Interviewer: The target is an LLM class flavin-dependent oxidoreductase from Gammaproteobacteria.

Target sequence: MDMLPKPASGRLPLIVTGGSQQSPEWIAGHGDGWMLYPRALETQARILDDWRAHTRALGRGVRPAMQPLYIDLSPDPDAAPEPIHLGLRGGVRALRHYLETLEAIGVNHVALNLRFNRADIDDTLYRLADDILPAFSPQGETRP

Starting binder: MKMRVKRMVRKGVRFHVFIFSDDDDEDDETVFVVPPLKNSKKNDEKLIINFMKALAADDDDDVEVYVYDVVDDQ

All structures and binding effects here are computed predictions, not experimental findings.

In the binder's helix, Phe51 rests against target Ile15, Gly33, Met35, Pro64 and Met66. Is Phe51Asp predicted to undermine what the starting design does well?

Designer: Yes, it undermines it. Asp51 reaches only Met66, and the binder shifts. A small, charged side chain probably cannot replace a ring on this nonpolar patch.

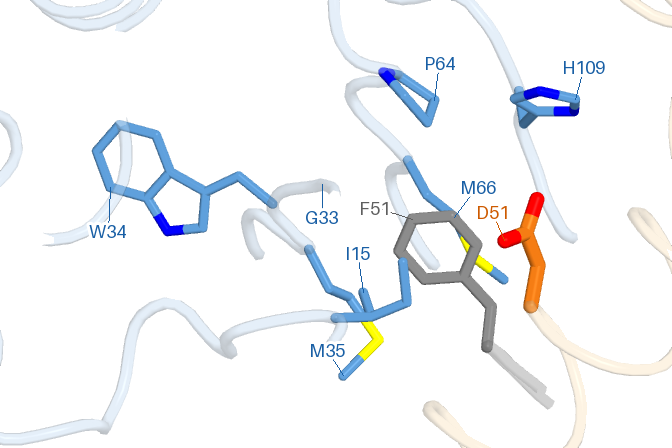
Phe51Asp near target Ile15, Met35 and Met66, with the old side chain gray, the new one orange and target residues blue. Here and below, any dashes link polar atoms that lie close in one sampled model; the text goes by what most predictions agree on, which may be fewer bonds.

Interviewer: Binder Arg10 touches target Tyr126 and Ala129 and forms a salt bridge with Asp130. Does Arg10Pro retain, exceed or fall short of the starting design's predicted binding?

Designer: It falls short. The pose moves, and Pro10 keeps only Ala129. Proline has no charge to offer Asp130 and may also distort the binder's first strand.

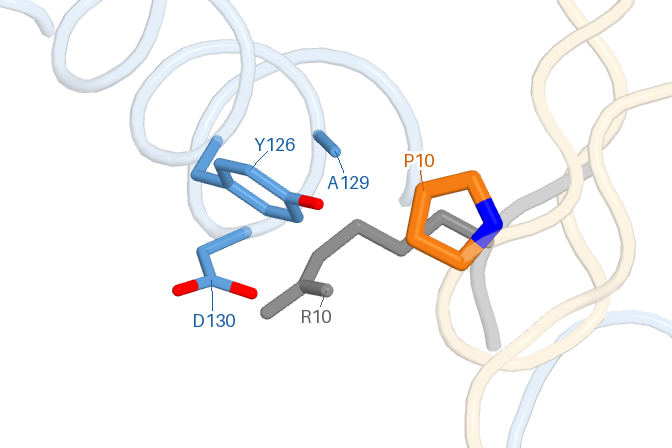
Arg10Pro near target Tyr126, Ala129 and Asp130.

Interviewer: Val34, in the binder's third strand, touches target Ala111, while Phe51 covers the nonpolar patch. Would Val34Tyr/Phe51Ile be worth keeping?

Designer: No, predicted binding declines sharply. Tyr34 trades Ala111 for a hydrogen bond to target His109, and Ile51 touches only Ile15 and Met66. Lost packing may explain it, but either change could be responsible.

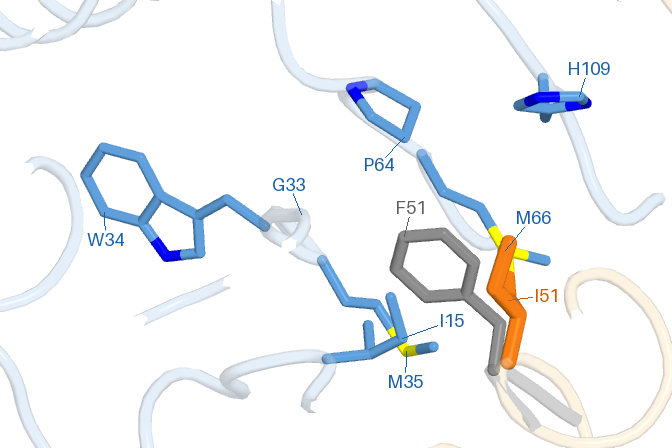
Phe51Ile near target Ile15, Pro64 and Met66.

Interviewer: Binder Phe32 lies along the target strand at Ala111, Leu112 and Asn113. Does Phe32Trp undermine predicted binding?

Designer: No, it keeps pace, and Phe32 stays. Despite a shift in pose, tryptophan keeps those contacts and adds target Pro68. A larger ring seems to fit without helping.

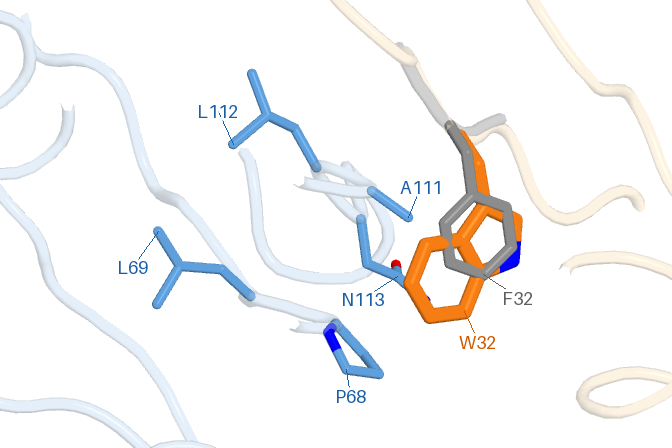
Phe32Trp near target Pro68, Ala111, Leu112 and Asn113.

Interviewer: Binder Lys11 pairs with target Asp130, and binder Leu55 touches target Met35 and Pro68. How does Lys11Arg/Leu55Glu compare?

Designer: It falls far short in the predictions, with no reliable placement on the target. Arginine preserves the charge, so glutamate on a nonpolar surface is the likelier cause, though this mutant cannot separate them.

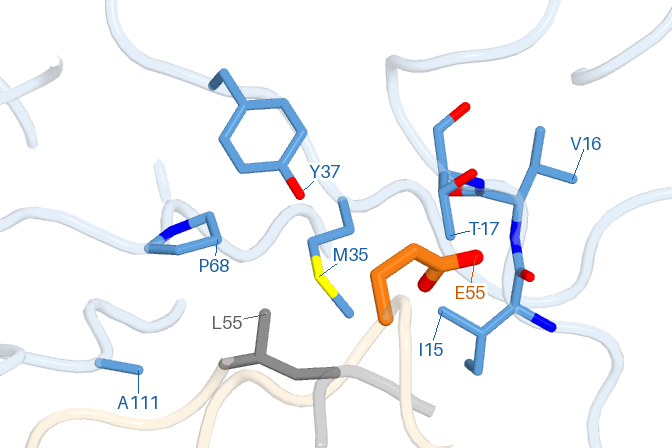
Leu55Glu, laid onto the earlier design's pose, near target Met35 and Pro68.

Interviewer: Returning to the binder's ring beside target Ala111 to Asn113, would Phe32His be worth adopting?

Designer: No, predicted binding drops steeply, and the binder's position becomes uncertain. Since phenylalanine and tryptophan both serve, histidine is probably too small or too polar.

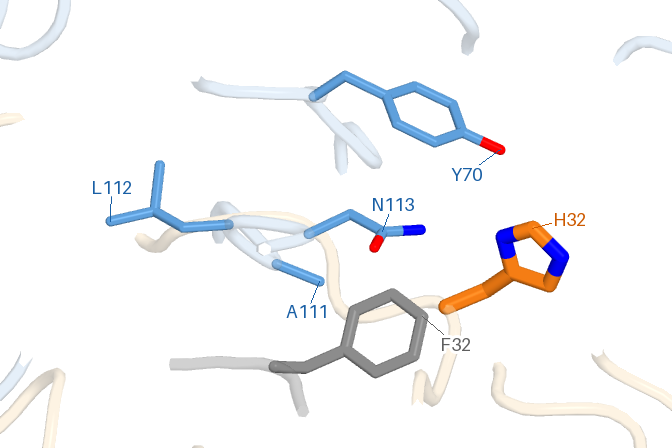
Phe32His, laid onto the earlier design's pose, near target Ala111, Leu112 and Asn113.

Interviewer: Binder Phe15 touches target Ala129 and Leu133, and binder Leu47 touches target Pro64. Is Phe15Asp/Leu47Ile expected to undermine binding?

Designer: Yes. Asp15 makes no lasting contact, Ile47 moves to target Met66, and binder Lys11 loses its salt bridge. Removing the ring from the target's helical surface could explain this, but neither change appears alone.

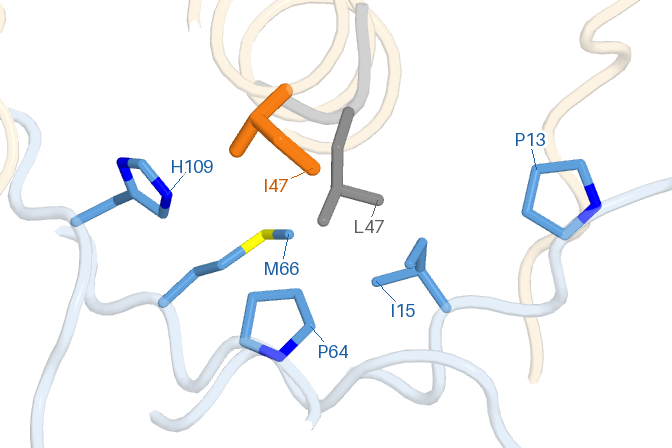
Leu47Ile near target Pro64 and Met66.

Interviewer: Binder Val33 pairs backbones with target Leu112 and touches Leu112 and Leu128. Binder Asp44 hydrogen-bonds to target His109. Where does Val33Leu/Asp44Glu stand?

Designer: It exceeds the starting design's predicted binding and becomes the best design so far. Leu33 keeps the backbone bond and reaches target Leu125, Leu128 and Leu133, while Glu44 still engages His109. Leucine may fill that hydrophobic cluster better, though the credit belongs to the pair.

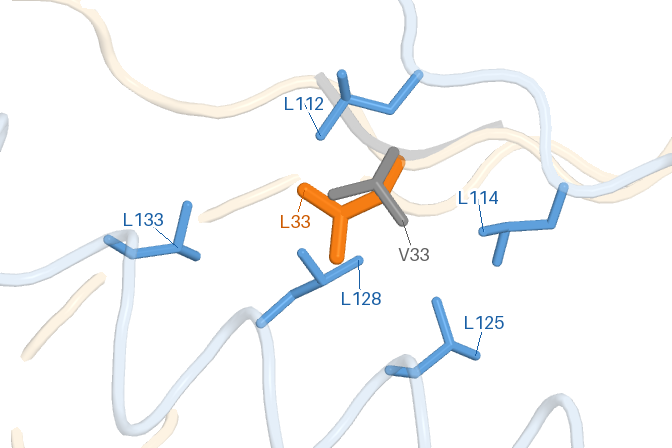
Val33Leu near target Leu112, Leu125, Leu128 and Leu133.

Interviewer: Lys41, in a binder loop, has no consistent target contact. Would Lys41Ser be worth adding to the best design so far?

Designer: No, modelled binding declines. Serine makes no steady contact either, but binder Lys38 and Asn39 lose hydrogen bonds to the target backbone at Ala135, Glu103 and Val107. The effect may be indirect, through the loop's shape.

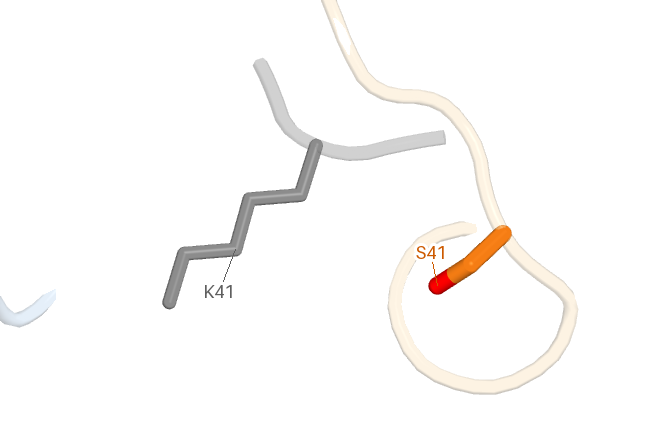
Lys41Ser, with the old binder laid onto the new pose and no target residue near enough to draw.

Interviewer: Binder Lys38 touches target Glu103 and Phe136, with hydrogen bonds to Glu103 and the Ala135 backbone. Does Lys38Leu undermine that?

Designer: Yes, predicted binding suffers badly. The binder adopts a different pose, with Leu38 against target Gly106 and Asn108. Lysine's reach and positive charge probably help anchor the loop.

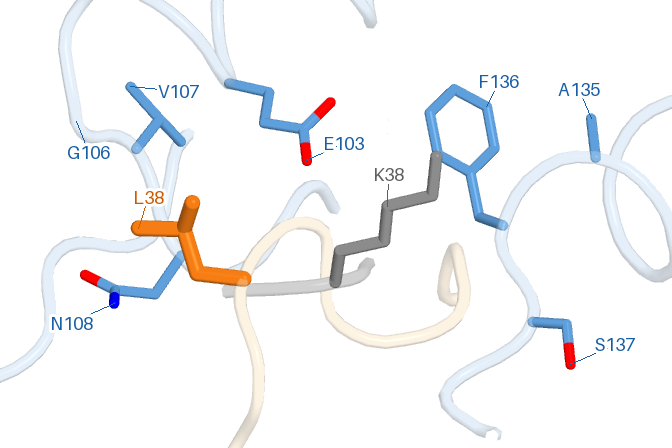
Lys38Leu near target Glu103, Gly106, Asn108 and Phe136.

Interviewer: Pro35, in the binder's third strand, sits on target Leu112 and Leu133. How does Pro35Trp measure up against the best design so far?

Designer: It retains the predicted binding and is not carried forward. Unlike proline, tryptophan has a backbone NH, and it pairs with target Val110. Binder Leu37 also gains a backbone bond to target Asn108. However, the ring lies against Leu133 and Ser137, leaving Leu112, and binder Lys38 loses its bond to Glu103. Gains and losses may cancel.

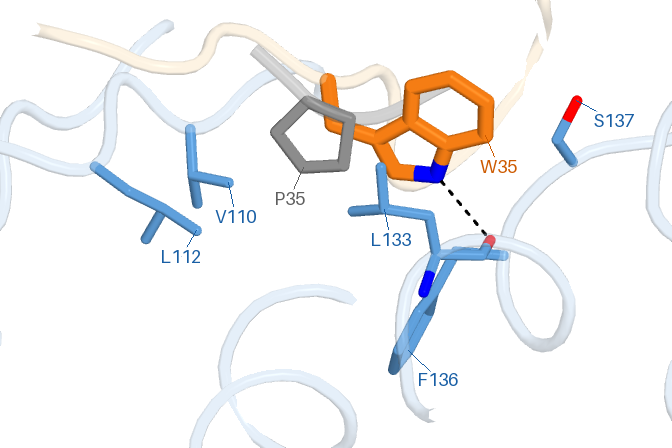
Pro35Trp near target Val110, Leu133 and Ser137.

Interviewer: Ala54, in the binder's helix, touches target Ile15. Would Ala54Val be worth keeping?

Designer: No, computed binding falls substantially. Valine only grazes target Thr17 and Met35, the binder shifts, and binder Asp28 loses a salt bridge to target Arg115. A branched side chain may be too bulky here, and it suits a helix less well.

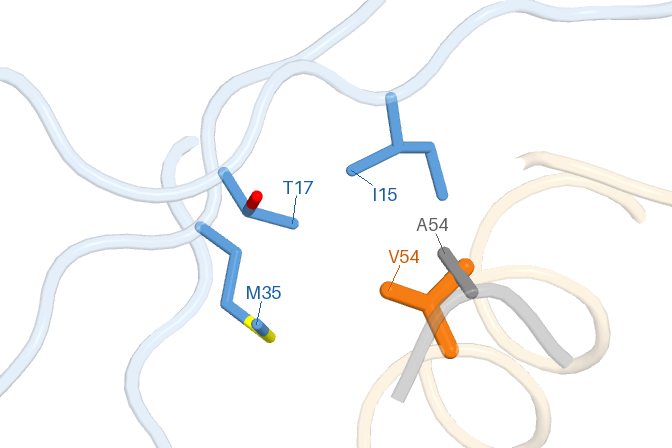
Ala54Val near target Ile15, Thr17 and Met35.

Interviewer: Binder Pro35 still rests on target Leu112 and Leu133. Does Pro35Val undermine the best design so far?

Designer: No, it builds on it, improving predicted binding and taking its place. Val35 pairs backbones with target Val110, keeps both leucines and adds Phe136, while binder Leu37 bonds to target Asn108. Tryptophan makes those backbone bonds too, so valine's advantage probably lies in extending the strand pairing while also fitting the pocket.

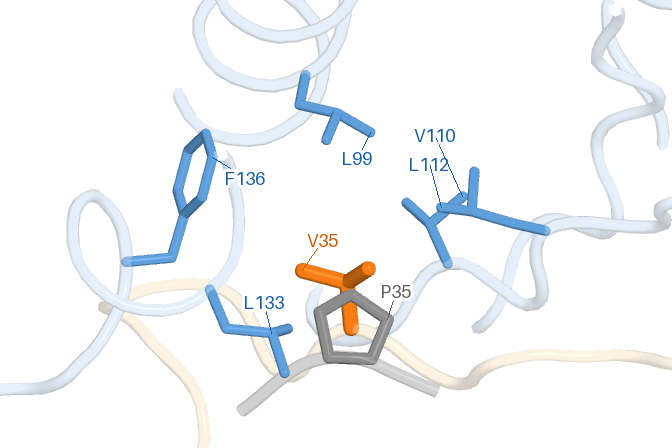
Pro35Val near target Val110, Leu112, Leu133 and Phe136.

Interviewer: Binder Glu44 hydrogen-bonds to target His109, and binder Phe51 now also touches target Trp34. How does Glu44Tyr/Phe51Ile compare?

Designer: It falls short of the predicted binding of the best design so far. Tyr44 contacts Pro64 and His109 without the hydrogen bond, and Ile51 loses target Gly33, Trp34 and Pro64. Both mutants containing Ile51 fare worse, which suggests the ring matters, although each carries a second change.

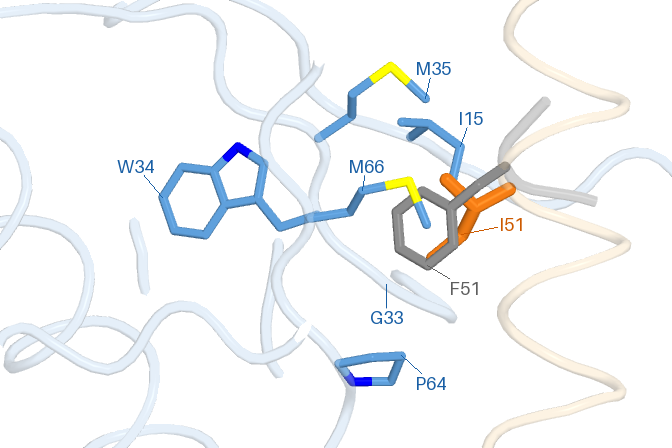
Phe51Ile near target Gly33, Trp34, Pro64 and Met66.

Interviewer: Val13, in the binder's second strand, touches target Leu133. Would Val13Ile be worth adopting?

Designer: Not especially; predicted binding barely changes, so valine stays. Isoleucine adds target Pro134, but either branched side chain seems sufficient.

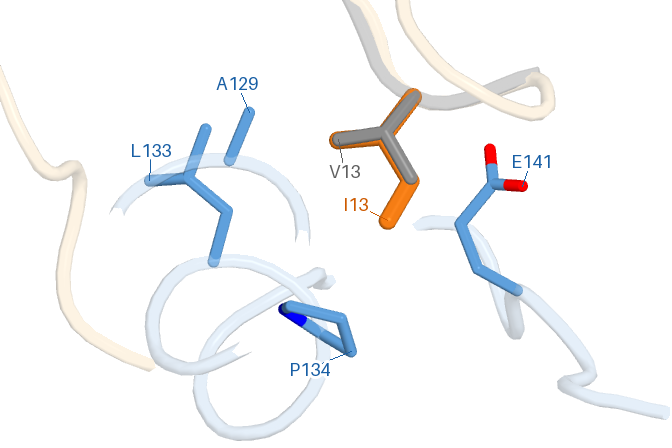
Val13Ile near target Leu133 and Pro134.

Interviewer: Asn50, in the binder's helix, touches target Pro13. Is Asn50Ala expected to undermine binding?

Designer: No, it keeps pace without being adopted. Alanine touches target Pro13 and Ile15, so the amide appears dispensable.

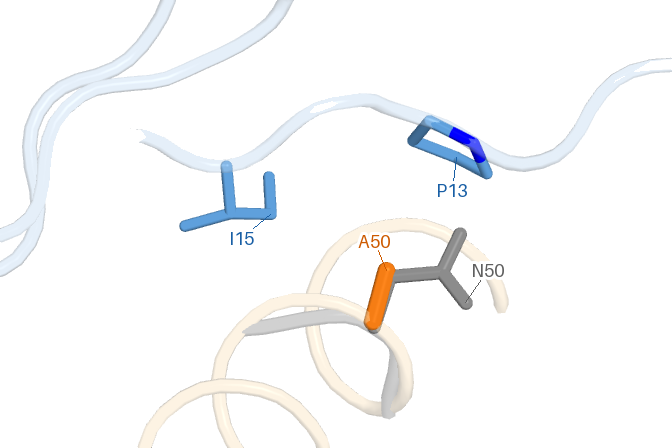
Asn50Ala near target Pro13 and Ile15.

Interviewer: Binder His16 has no regular target contact. Does His16Met retain, exceed or fall short of the predicted binding?

Designer: It retains it, and histidine stays. Methionine finds no steady partner either, so this position probably contributes little to the interface.

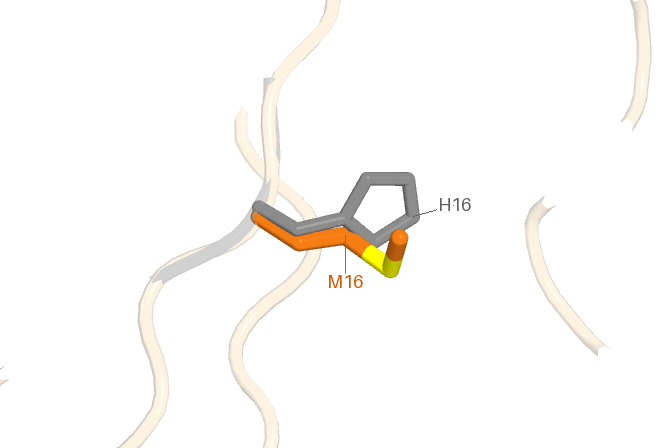
His16Met, with no target residue near enough to draw.

Interviewer: Ser40, in a binder loop, touches target His109. Would Ser40Ala be worth keeping?

Designer: Not especially; modelled binding hardly moves. Alanine just brushes target Asn108 and His109, suggesting that the hydroxyl adds little.

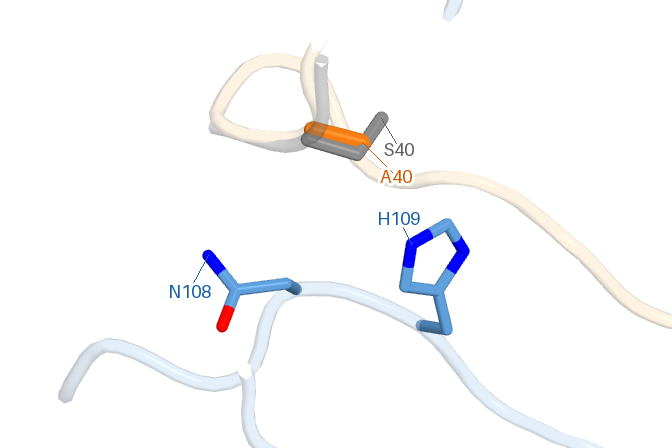
Ser40Ala near target Asn108 and His109.

Interviewer: Which design is best overall?

Designer: The one carrying Val33Leu/Pro35Val/Asp44Glu. It is predicted to bind better than the starting design, and its interface is modelled with confidence.

Final binder: MKMRVKRMVRKGVRFHVFIFSDDDDEDDETVFLVVPLKNSKKNEEKLIINFMKALAADDDDDVEVYVYDVVDDQ

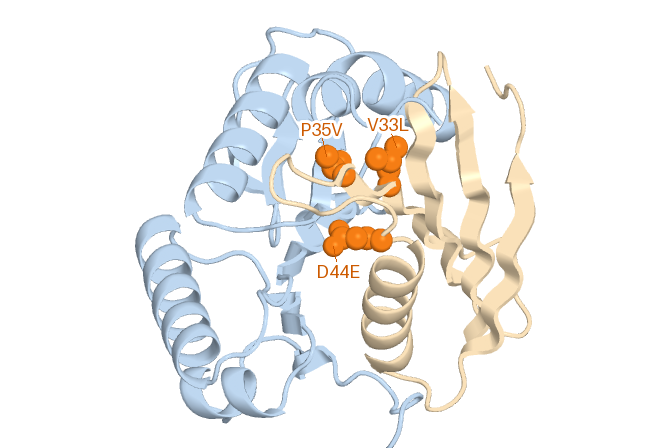
The final complex, with the target pale blue, the binder pale orange and side chains that differ from the start as orange spheres.

Interviewer: What does this target want from a binder?

Designer: The predictions favor a strand that pairs with the target's backbone, running through binder positions 31, 33, 35 and 37 against target Leu114, Leu112, Val110 and Asn108. Its side chains should be aliphatic, with Leu33 and Val35 fitting the hydrophobic surface around target Leu128, Leu133 and Phe136. Binder position 32 suits phenylalanine or tryptophan.

In the binder's helix, they favor Phe51 over target Ile15, Met35 and Met66, with a small Ala54 beside it. Around this core, they favor binder Arg10 facing target Asp130, Lys38 by target Glu103, and Lys41 apparently supporting the loop. Paired changes give weaker support for keeping binder positions 15 and 55 hydrophobic and position 44 acidic.

They disfavor acids on the nonpolar patches and, in the binder, proline at 10, histidine at 32, leucine at 38 and valine at 54. Binder positions 13, 16, 40 and 50 tolerate the changes tried, with no predicted gain.